# Fitting a Nanobody to a DUF982 Domain: Substitutions Across a Greasy, Acid-Rimmed Site

One isoleucine gives this binding site its character. It lies on a helix of the target, and side chains from several separate parts of the binder converge on it. The target is a DUF982 domain-containing protein from Ciceribacter, and the binder is a nanobody. Every structure here is a prediction, and every ranking is calculated from such predictions; nothing has been measured.

Target sequence: MEDHMNELHITWCKPVIIRLPSGLTRRFDGPYEAKDFLENEWPLRRGRHRDNASRQCEAALKRIGSAEIAREAFIAAAIEADCYDTGEIAAAA

Starting nanobody: EVQLVESGGGLVQTGDSLRLSCAASGSTYIINQMAWFRQAPGKQRELVARVSYSRRTKYADFAKVRFTISRDTAKQTVYLQMSSLRPEDTAVYYCAVKVRVEDYWGQGTQVTVSS

Here is the predicted structure of the unmutated complex.
């Protein structure tokens, strides 16, 4: 019980927002929710960055890896899946 | 510090083809998108085409049939193959990339299509 609650308390300094192919956005505050989503609901079946993100999130949850390294890995996985929506390149001001 | 080097512009005749290239260097992060924009004299800069990391593309209506965007992720290079060029395609063509939340722009390459 205590370990599970502690995993839920691991949070990133800044959340990661992704946009799914359906248009739905999803907010991730830490590696626990991110790992669950990567393993169970991720839009790509395979991906080098997906696999690395899952490993880094797990390492952060076990407290043998950095939560912020896991955040960066999750962003890379989201870019790989076309889910990291920071807007289009602006043509003009 | 991302730097973009464009090449392939020039003067061509109506009906000709031209291939633009843009090589990105200096990024330690994945390049989210690579794109081509153009600006004709007296007009606003407009999207020609963009391509995502996974190679999903979007084209402006005027480009859908005659232009093809592609990227080579290993070389961090984006291409624009332009076919059946018309005088209306005369513009400065700009390469642009998005890295995380930041946009980076090339200096532009002139394409001039004569009658």

Binder residues are numbered sequentially along the chain shown, not by an antibody scheme.

The isoleucine is I89 of the target. In the starting model, the binder's F37 and W105 (framework) and A96, K98 and D103 (CDR3) all pack against it. A second greasy patch, formed by the target's I75, A76 and I79, receives I30 from CDR1 and R100 from CDR3. Acids surround these patches: the binder's R100 forms a salt bridge with E72, R50 with E88, and R56 with D82. A substitution here therefore has to satisfy oily surface, negative charge, or both.

## Round 1: V97S and R100L

Both substitutions fall in CDR3 of the starting design. The pair ranks about level with it, so the start remains the best design so far.

R100 pairs its charge with E72, packs on I75, and forms a hydrogen bond to T86 through its own backbone. L100 gives up the salt bridge and that backbone bond, but packs on E72, I75 and A76. Position 97 only grazes I89, as valine or as serine. Elsewhere, the binder's Y29 gains a hydrogen bond to E72. The likely reading is that leucine's greasy contact roughly offsets the lost charge pairing.

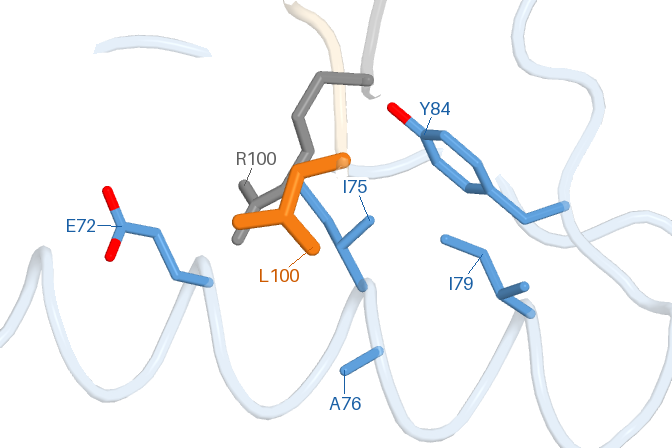
Close-up of R100L near target residues E72, I75, A76, I79 and Y84, with the old side chain in gray, the new one in orange and the target's residues in blue. These views use one predicted model apiece and draw its polar contacts as dashes; the text counts only contacts that most of the models share.

## Round 2: I30V and K98R

One substitution is in CDR1, the other in CDR3, again on the starting design. The calculation sees no real difference, and the start is kept.

V30 packs on H49, A76 and I79 just as I30 does. K98 packs on E88 and I89; R98 keeps the contact with I89 and adds side-chain hydrogen bonds to the backbone of T86 and G87. Both changes are conservative, one greasy for greasy and the other positive for positive, which probably explains the even result.

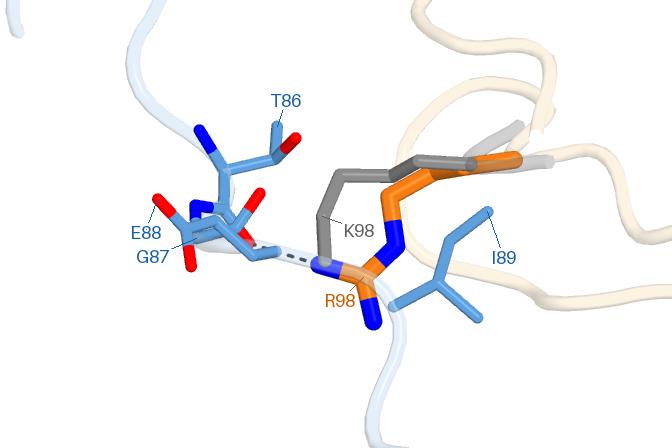
Close-up of K98R beside target residues T86, G87, E88 and I89.

## Round 3: S52T and R100M

S52 is in CDR2, and R100 is the CDR3 residue already seen beside E72. On the starting design, this pair is favored by the calculation, and it becomes the best design so far.

M100 loses the salt bridge to E72 and the backbone bond to T86, yet still packs on E72 and I75. S52 makes only slight contact with D82, and T52 makes none that lasts. N32 gains a hydrogen bond to T86, while R50 and K98 stop packing on E88, although R50 keeps its salt bridge there. Methionine's long, uncharged side chain may suit the greasy ground around I75, but the two substitutions arrive together and the gain cannot be assigned to either.

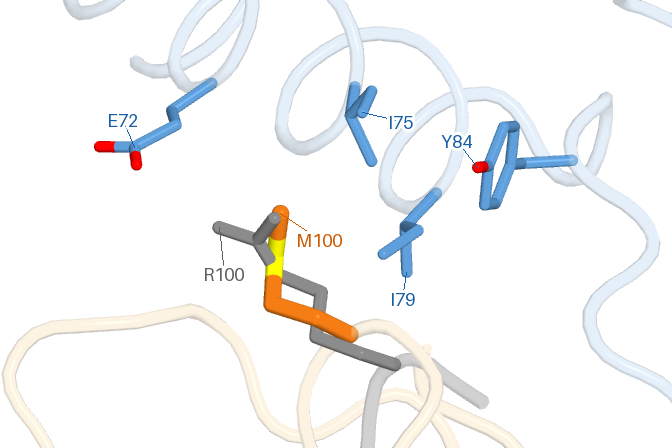
Close-up of R100M with target residues E72, I75, I79 and Y84.

## Round 4: R50Y and V97L

These go onto the new best design, in CDR2 and CDR3. The modelled interaction is neither clearly stronger nor clearly weaker, so the pair is not carried forward.

R50 holds E88 by a salt bridge. Y50 replaces that with a hydrogen bond and packing on the same residue, and the binder's K58 now supplies a salt bridge to E88. L97, like V97, touches I89 only lightly. R56 and W105 each lose some packing, on D82 and A91 respectively. It seems that E88 can be satisfied by a polar aromatic here, with a neighboring lysine covering the charge.

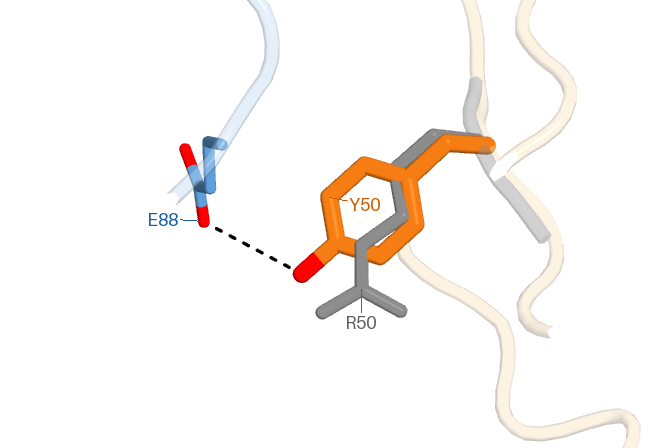
Close-up of R50Y facing target residue E88.

## Round 5: A35Q, Y53F, V97I and D103L

Four substitutions enter the best design so far: one in CDR1, one in CDR2 and two in CDR3. The result ranks far worse and is dropped.

Before the change, A35 lightly touches I89, Y53 packs on E80, V97 grazes I89, and D103 packs on I89 while its side chain hydrogen-bonds to the backbone of A90. Afterward, the model cannot place the binder reliably, so there are no new contacts to interpret. One suspect is Q35, a larger and polar side chain next to greasy I89, but nothing in this round separates it from the other three.

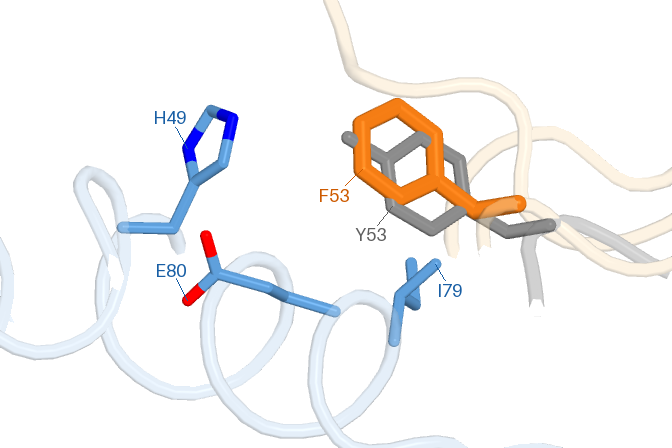
Close-up of Y53F near target residues H49, I79 and E80.

## Round 6: I30V, N32L, R50H and V101L

This set spans all three CDRs of the best design so far. It is strongly disfavored by the calculation and discarded.

I30 packs on H49, A76, I79 and E80; N32 packs on I79 and hydrogen-bonds to T86; R50 bridges to E88; V101 lightly touches Y84 and T86. With all four replaced, the predicted placement becomes unreliable. I30V ranks level in its earlier pairing, so it is a less obvious culprit. N32L is a stronger candidate, since leucine's side chain cannot hydrogen-bond to T86, though this remains an inference.

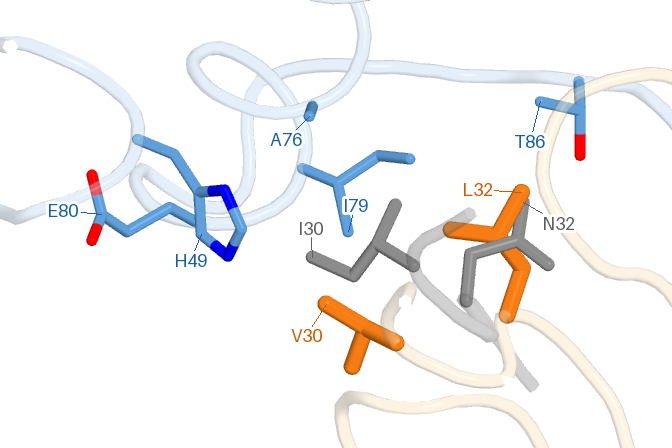
Close-up of I30V and N32L with target residues H49, A76, I79, E80 and T86.

## Round 7: Q33H, R50L, R56K and A96S

These substitutions touch CDR1, CDR2 twice, and CDR3 of the best design so far. The modelled interaction gets much weaker, and the earlier design stands.

Q33 hydrogen-bonds through its side chain to the backbone of G87 and packs on I89. R50 and R56 form salt bridges with E88 and D82, and A96 packs on I89. The variant has no dependable docked position. R50L may contribute: leucine offers E88 neither a charge nor a hydrogen bond, whereas tyrosine at this position could still hydrogen-bond. The other three substitutions remain possible causes.

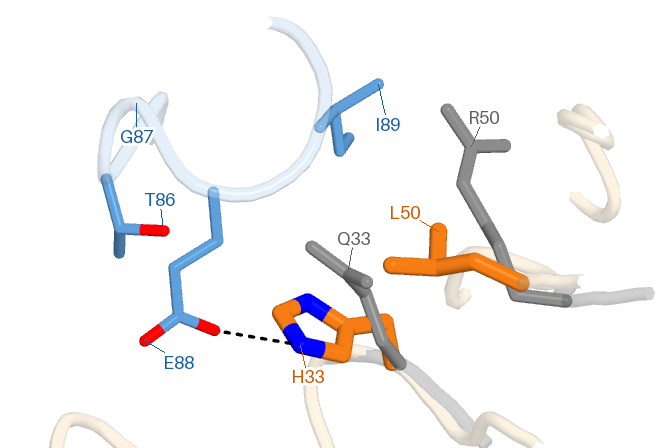
Close-up of Q33H and R50L beside target residues T86, G87, E88 and I89.

## Round 8: Y29R, I30N, N32Q and K98Y

Three CDR1 substitutions and one in CDR3 are made on the best design so far. The set ranks far worse, and none of it is kept.

Y29 hydrogen-bonds to E72 and packs on it. I30 fills the patch around H49, A76, I79 and E80, N32 reaches I79 and T86, and K98 packs on T86 and I89. Again, the binder loses any trustworthy position on the target. An arginine near E72 has suitable charge, so Y29R is not an obvious fault. I30N looks less suitable, because it sets a polar side chain against a largely greasy patch.

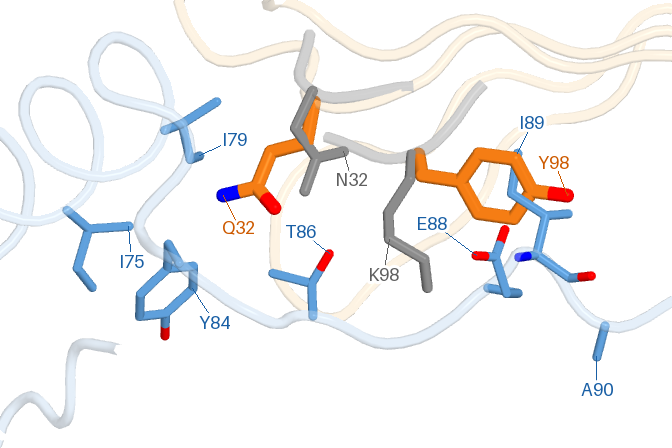
Close-up of K98Y and N32Q, laid onto the earlier design's pose, with target residues I75, I79, Y84, T86, E88, I89 and A90.

## Round 9: Y29F and S54A

Each substitution removes a hydroxyl from the best design so far, one in CDR1 and one in CDR2. The calculation ranks the pair better, and it becomes the new best.

Y29 both packs on E72 and hydrogen-bonds to it; F29 keeps only the packing. S54 does the same with D82, and A54 likewise retains just the packing. W105 also stops packing on A91. Perhaps the hydroxyls cost more to bury than their hydrogen bonds return. The two changes are not tested apart.

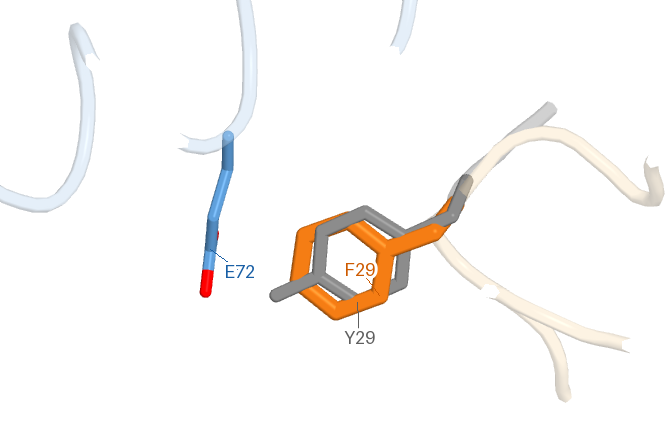
Close-up of Y29F against target residue E72.

## Round 10: R56S and V97L

One CDR2 and one CDR3 substitution are made on the best design so far. The variant ranks worse, and the design stays as it was.

R56 packs on D82 and forms a salt bridge with it, while S56 makes no lasting contact with the target. L97 brushes I89 much as V97 does, and V97L ranks level when paired with R50Y. The lost charge pairing with D82 is therefore the likelier reason.

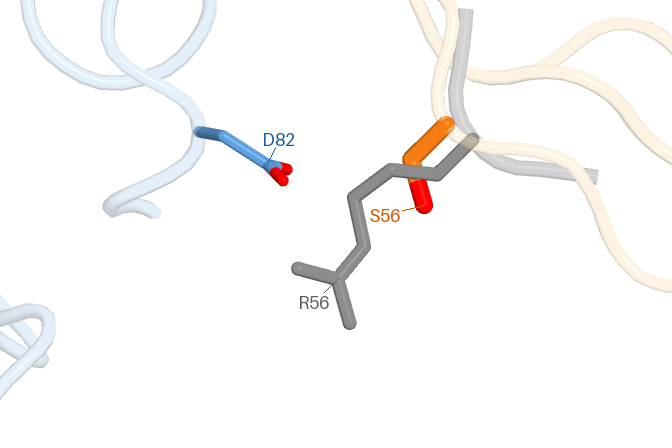
Close-up of R56S near target residue D82.

## Round 11: I30K, N32L, A35Y and Y53F

Three substitutions in CDR1 and one in CDR2 go onto the best design so far. They are heavily disfavored by the calculation, and the set is rejected.

I30 packs on H49, A76 and I79. N32 packs on I79 and hydrogen-bonds to T86, A35 lightly touches I89, and Y53 packs on I79 and E80. Once these change, the model no longer commits to one way of docking. I30K may be costly, since it puts a charge where a greasy side chain had met A76 and I79, but the blame cannot be divided with confidence.

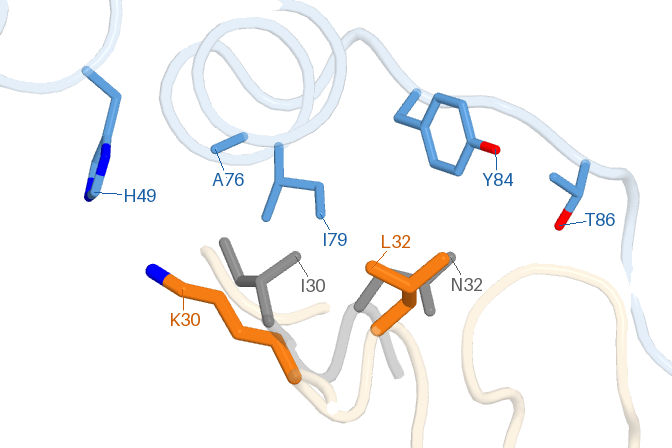
Close-up of I30K and N32L with target residues H49, A76, I79, Y84 and T86.

## Round 12: F29Y and A96G

The first substitution restores the original tyrosine in CDR1, and the second trims a small CDR3 residue. On the best design so far, the modelled interaction becomes far weaker, so F29 and A96 stay.

Y29 regains its hydrogen bond to E72 and keeps packing there. G96, with no side chain beyond hydrogen, has only slight contact with I89, where A96 packs properly. The framework residue R45 also loses a side-chain hydrogen bond to the backbone of A91. Lost greasy contact at I89 may contribute, but these contacts look too modest to explain so large a drop.

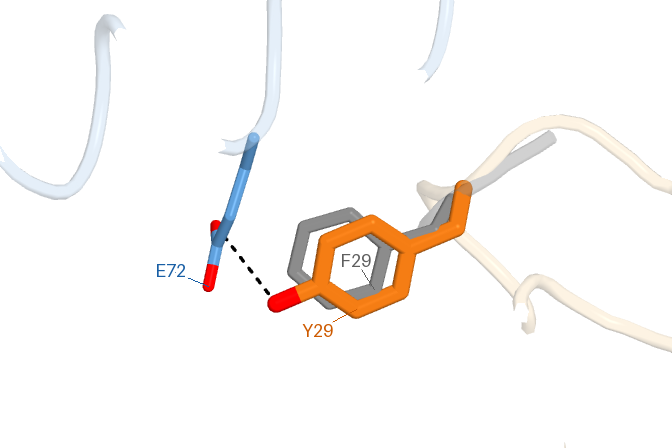
Close-up of F29Y facing target residue E72.

## Round 13: F29W and D103Y

Here two larger aromatics enter the best design so far, in CDR1 and CDR3. The variant ranks far worse and is set aside.

W29 still packs on E72. Y103 still packs on I89, but the hydrogen bond from D103 to the backbone of A90 disappears, as do those from N32 to T86 and from R45 to the backbone of A91. New contacts from F37 to A90 and from K98 to the backbone of G87 do not compensate. Added bulk may disturb the surrounding fit, though which aromatic matters more is unknown.

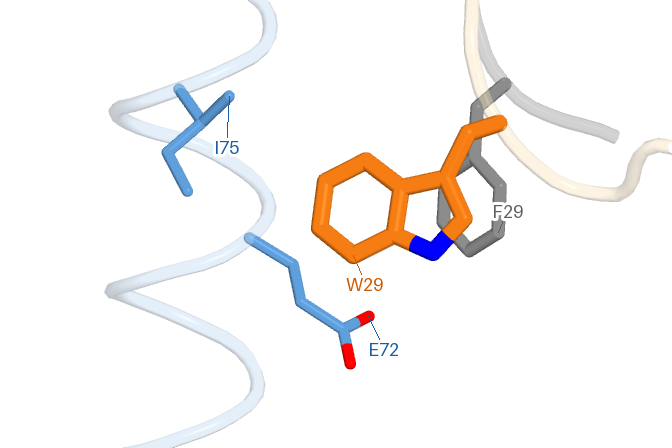
Close-up of F29W with target residues E72 and I75.

## Round 14: R55G, K98T, E102V and D103L

One CDR2 and three CDR3 residues change together on the best design so far. The calculation ranks the result far better, and all four substitutions are carried forward.

R55 and E102 have no lasting target contact before or after. K98 packs on T86 and I89, while T98 keeps only I89. D103 leaves I89 and the backbone of A90; L103 packs on E88 instead. The whole binder shifts. N32 now hydrogen-bonds through its side chain to the backbone of Y84 rather than to T86, and Q33 bonds to D85 rather than to the backbone of G87, while also packing on I89. Smaller, uncharged CDR3 side chains may permit this new seating, but the contacts do not account for the size of the gain or single out one substitution.

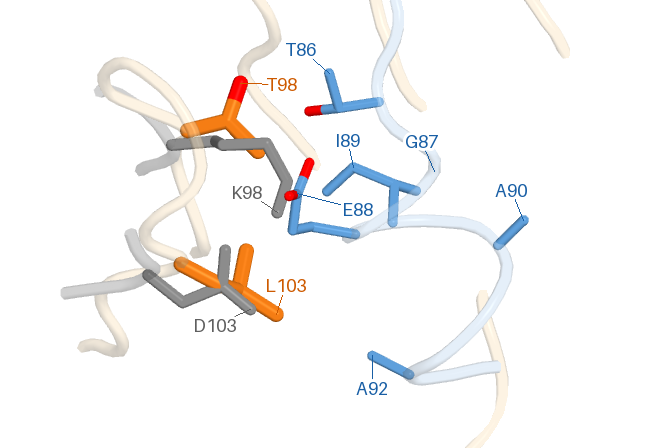
Close-up of K98T and D103L near target residues T86, G87, E88, I89, A90 and A92.

## Round 15: F29Y and T98R

The CDR1 tyrosine returns, this time with a CDR3 arginine, on the shifted best design. The pair ranks far worse and is not kept.

In this pose F29 packs on E72, I75 and A76. Y29 trades all of that packing for a hydrogen bond to E72. T98 packs on I89, whereas R98 packs on T86 and hydrogen-bonds to it. The binder shifts again, R50 gains a salt bridge to E88, and the bonds from N32 to Y84 and from Q33 to D85 are lost. The polar gains probably do not repay the lost greasy contact, though the two substitutions remain entangled.

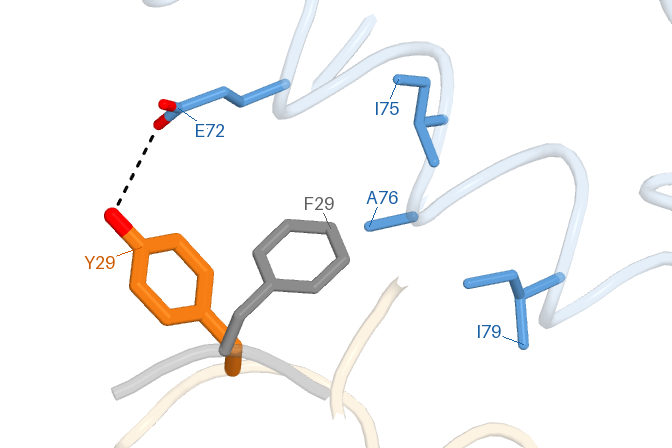
Close-up of F29Y with target residues E72, I75, A76 and I79.

## Round 16: A35P and T52V

One substitution is in CDR1 and one in CDR2 of the best design so far. The calculation strongly disfavors them, and neither is adopted.

A35 lightly touches I89, and T52 hydrogen-bonds to D82. The variant yields no reliable docked model. Valine is close to threonine in size but cannot hydrogen-bond through its side chain, so D82 may lose a partner; proline's rigidity could matter as well.

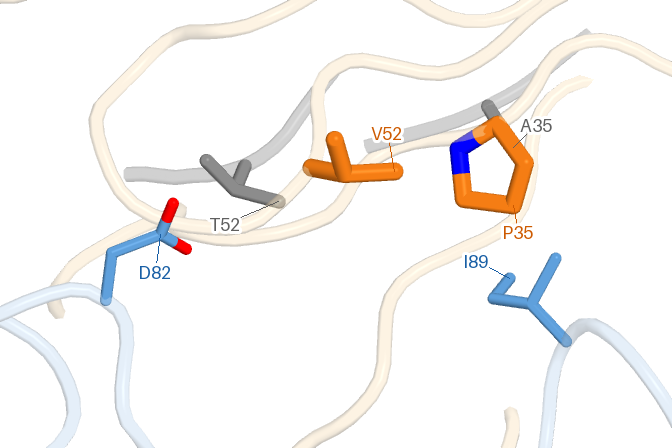
Close-up of T52V and A35P, laid onto the earlier design's pose, with target residues D82 and I89.

## The Final Design

The best design overall is the one from Round 14. It combines S52T, R100M, Y29F, S54A, R55G, K98T, E102V and D103L, and it ranks far better than the start, with a confidently predicted interface.

Final nanobody: EVQLVESGGGLVQTGDSLRLSCAASGSTFIINQMAWFRQAPGKQRELVARVTYAGRTKYADFAKVRFTISRDTAKQTVYLQMSSLRPEDTAVYYCAVTVMVVLYWGQGTQVTVSS

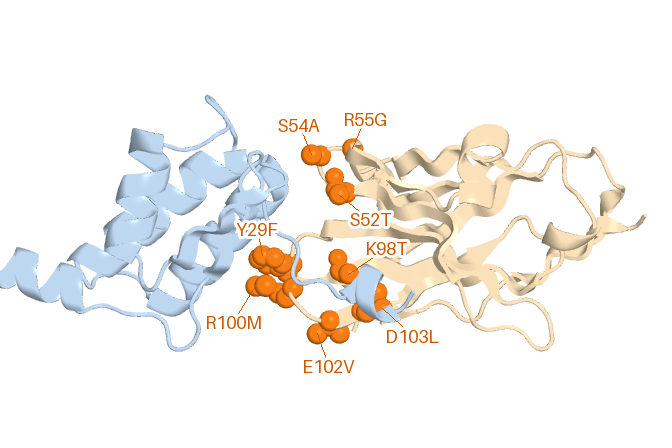
The whole final complex, with the target in pale blue, the binder in pale orange, and the side chains that differ from the start as orange spheres.

## What This Target Wants from a Binder

The predictions favor a greasy core. I30 covers H49, A76 and I79; valine appears tolerable there, while asparagine and lysine occur only in sets that fail. Beside it, F29 and M100 cover E72 and I75. Phenylalanine is the favored choice at 29, since tyrosine, tryptophan and arginine all appear in far weaker variants once or more, always with other changes. At 100, an uncharged, flexible side chain can replace arginine despite the nearby acid.

Around I89, the predictions favor keeping F37, L47 and W105 and leaving A35 and A96 small but intact. Every replacement tried at those two alanines belongs to a set that ranks far worse, though none is tested alone. Position 97 matters little in its mild pairings.

At the rim, R56 is worth keeping for its salt bridge to D82, with T52 adding a hydrogen bond. N32 and Q33 are best left as polar partners for the loop at Y84 and D85. R50 is less strict: it packs on I89 in the final model, and tyrosine ranks level in an earlier one.

T98 and L103 belong to the most favorable set, but their separate value is unproven, and D103L also appears in a set that fails. The calculations advise against placing charge or polarity in the greasy patch, removing the arginine opposite D82, and assuming that an extra hydrogen bond repays lost packing.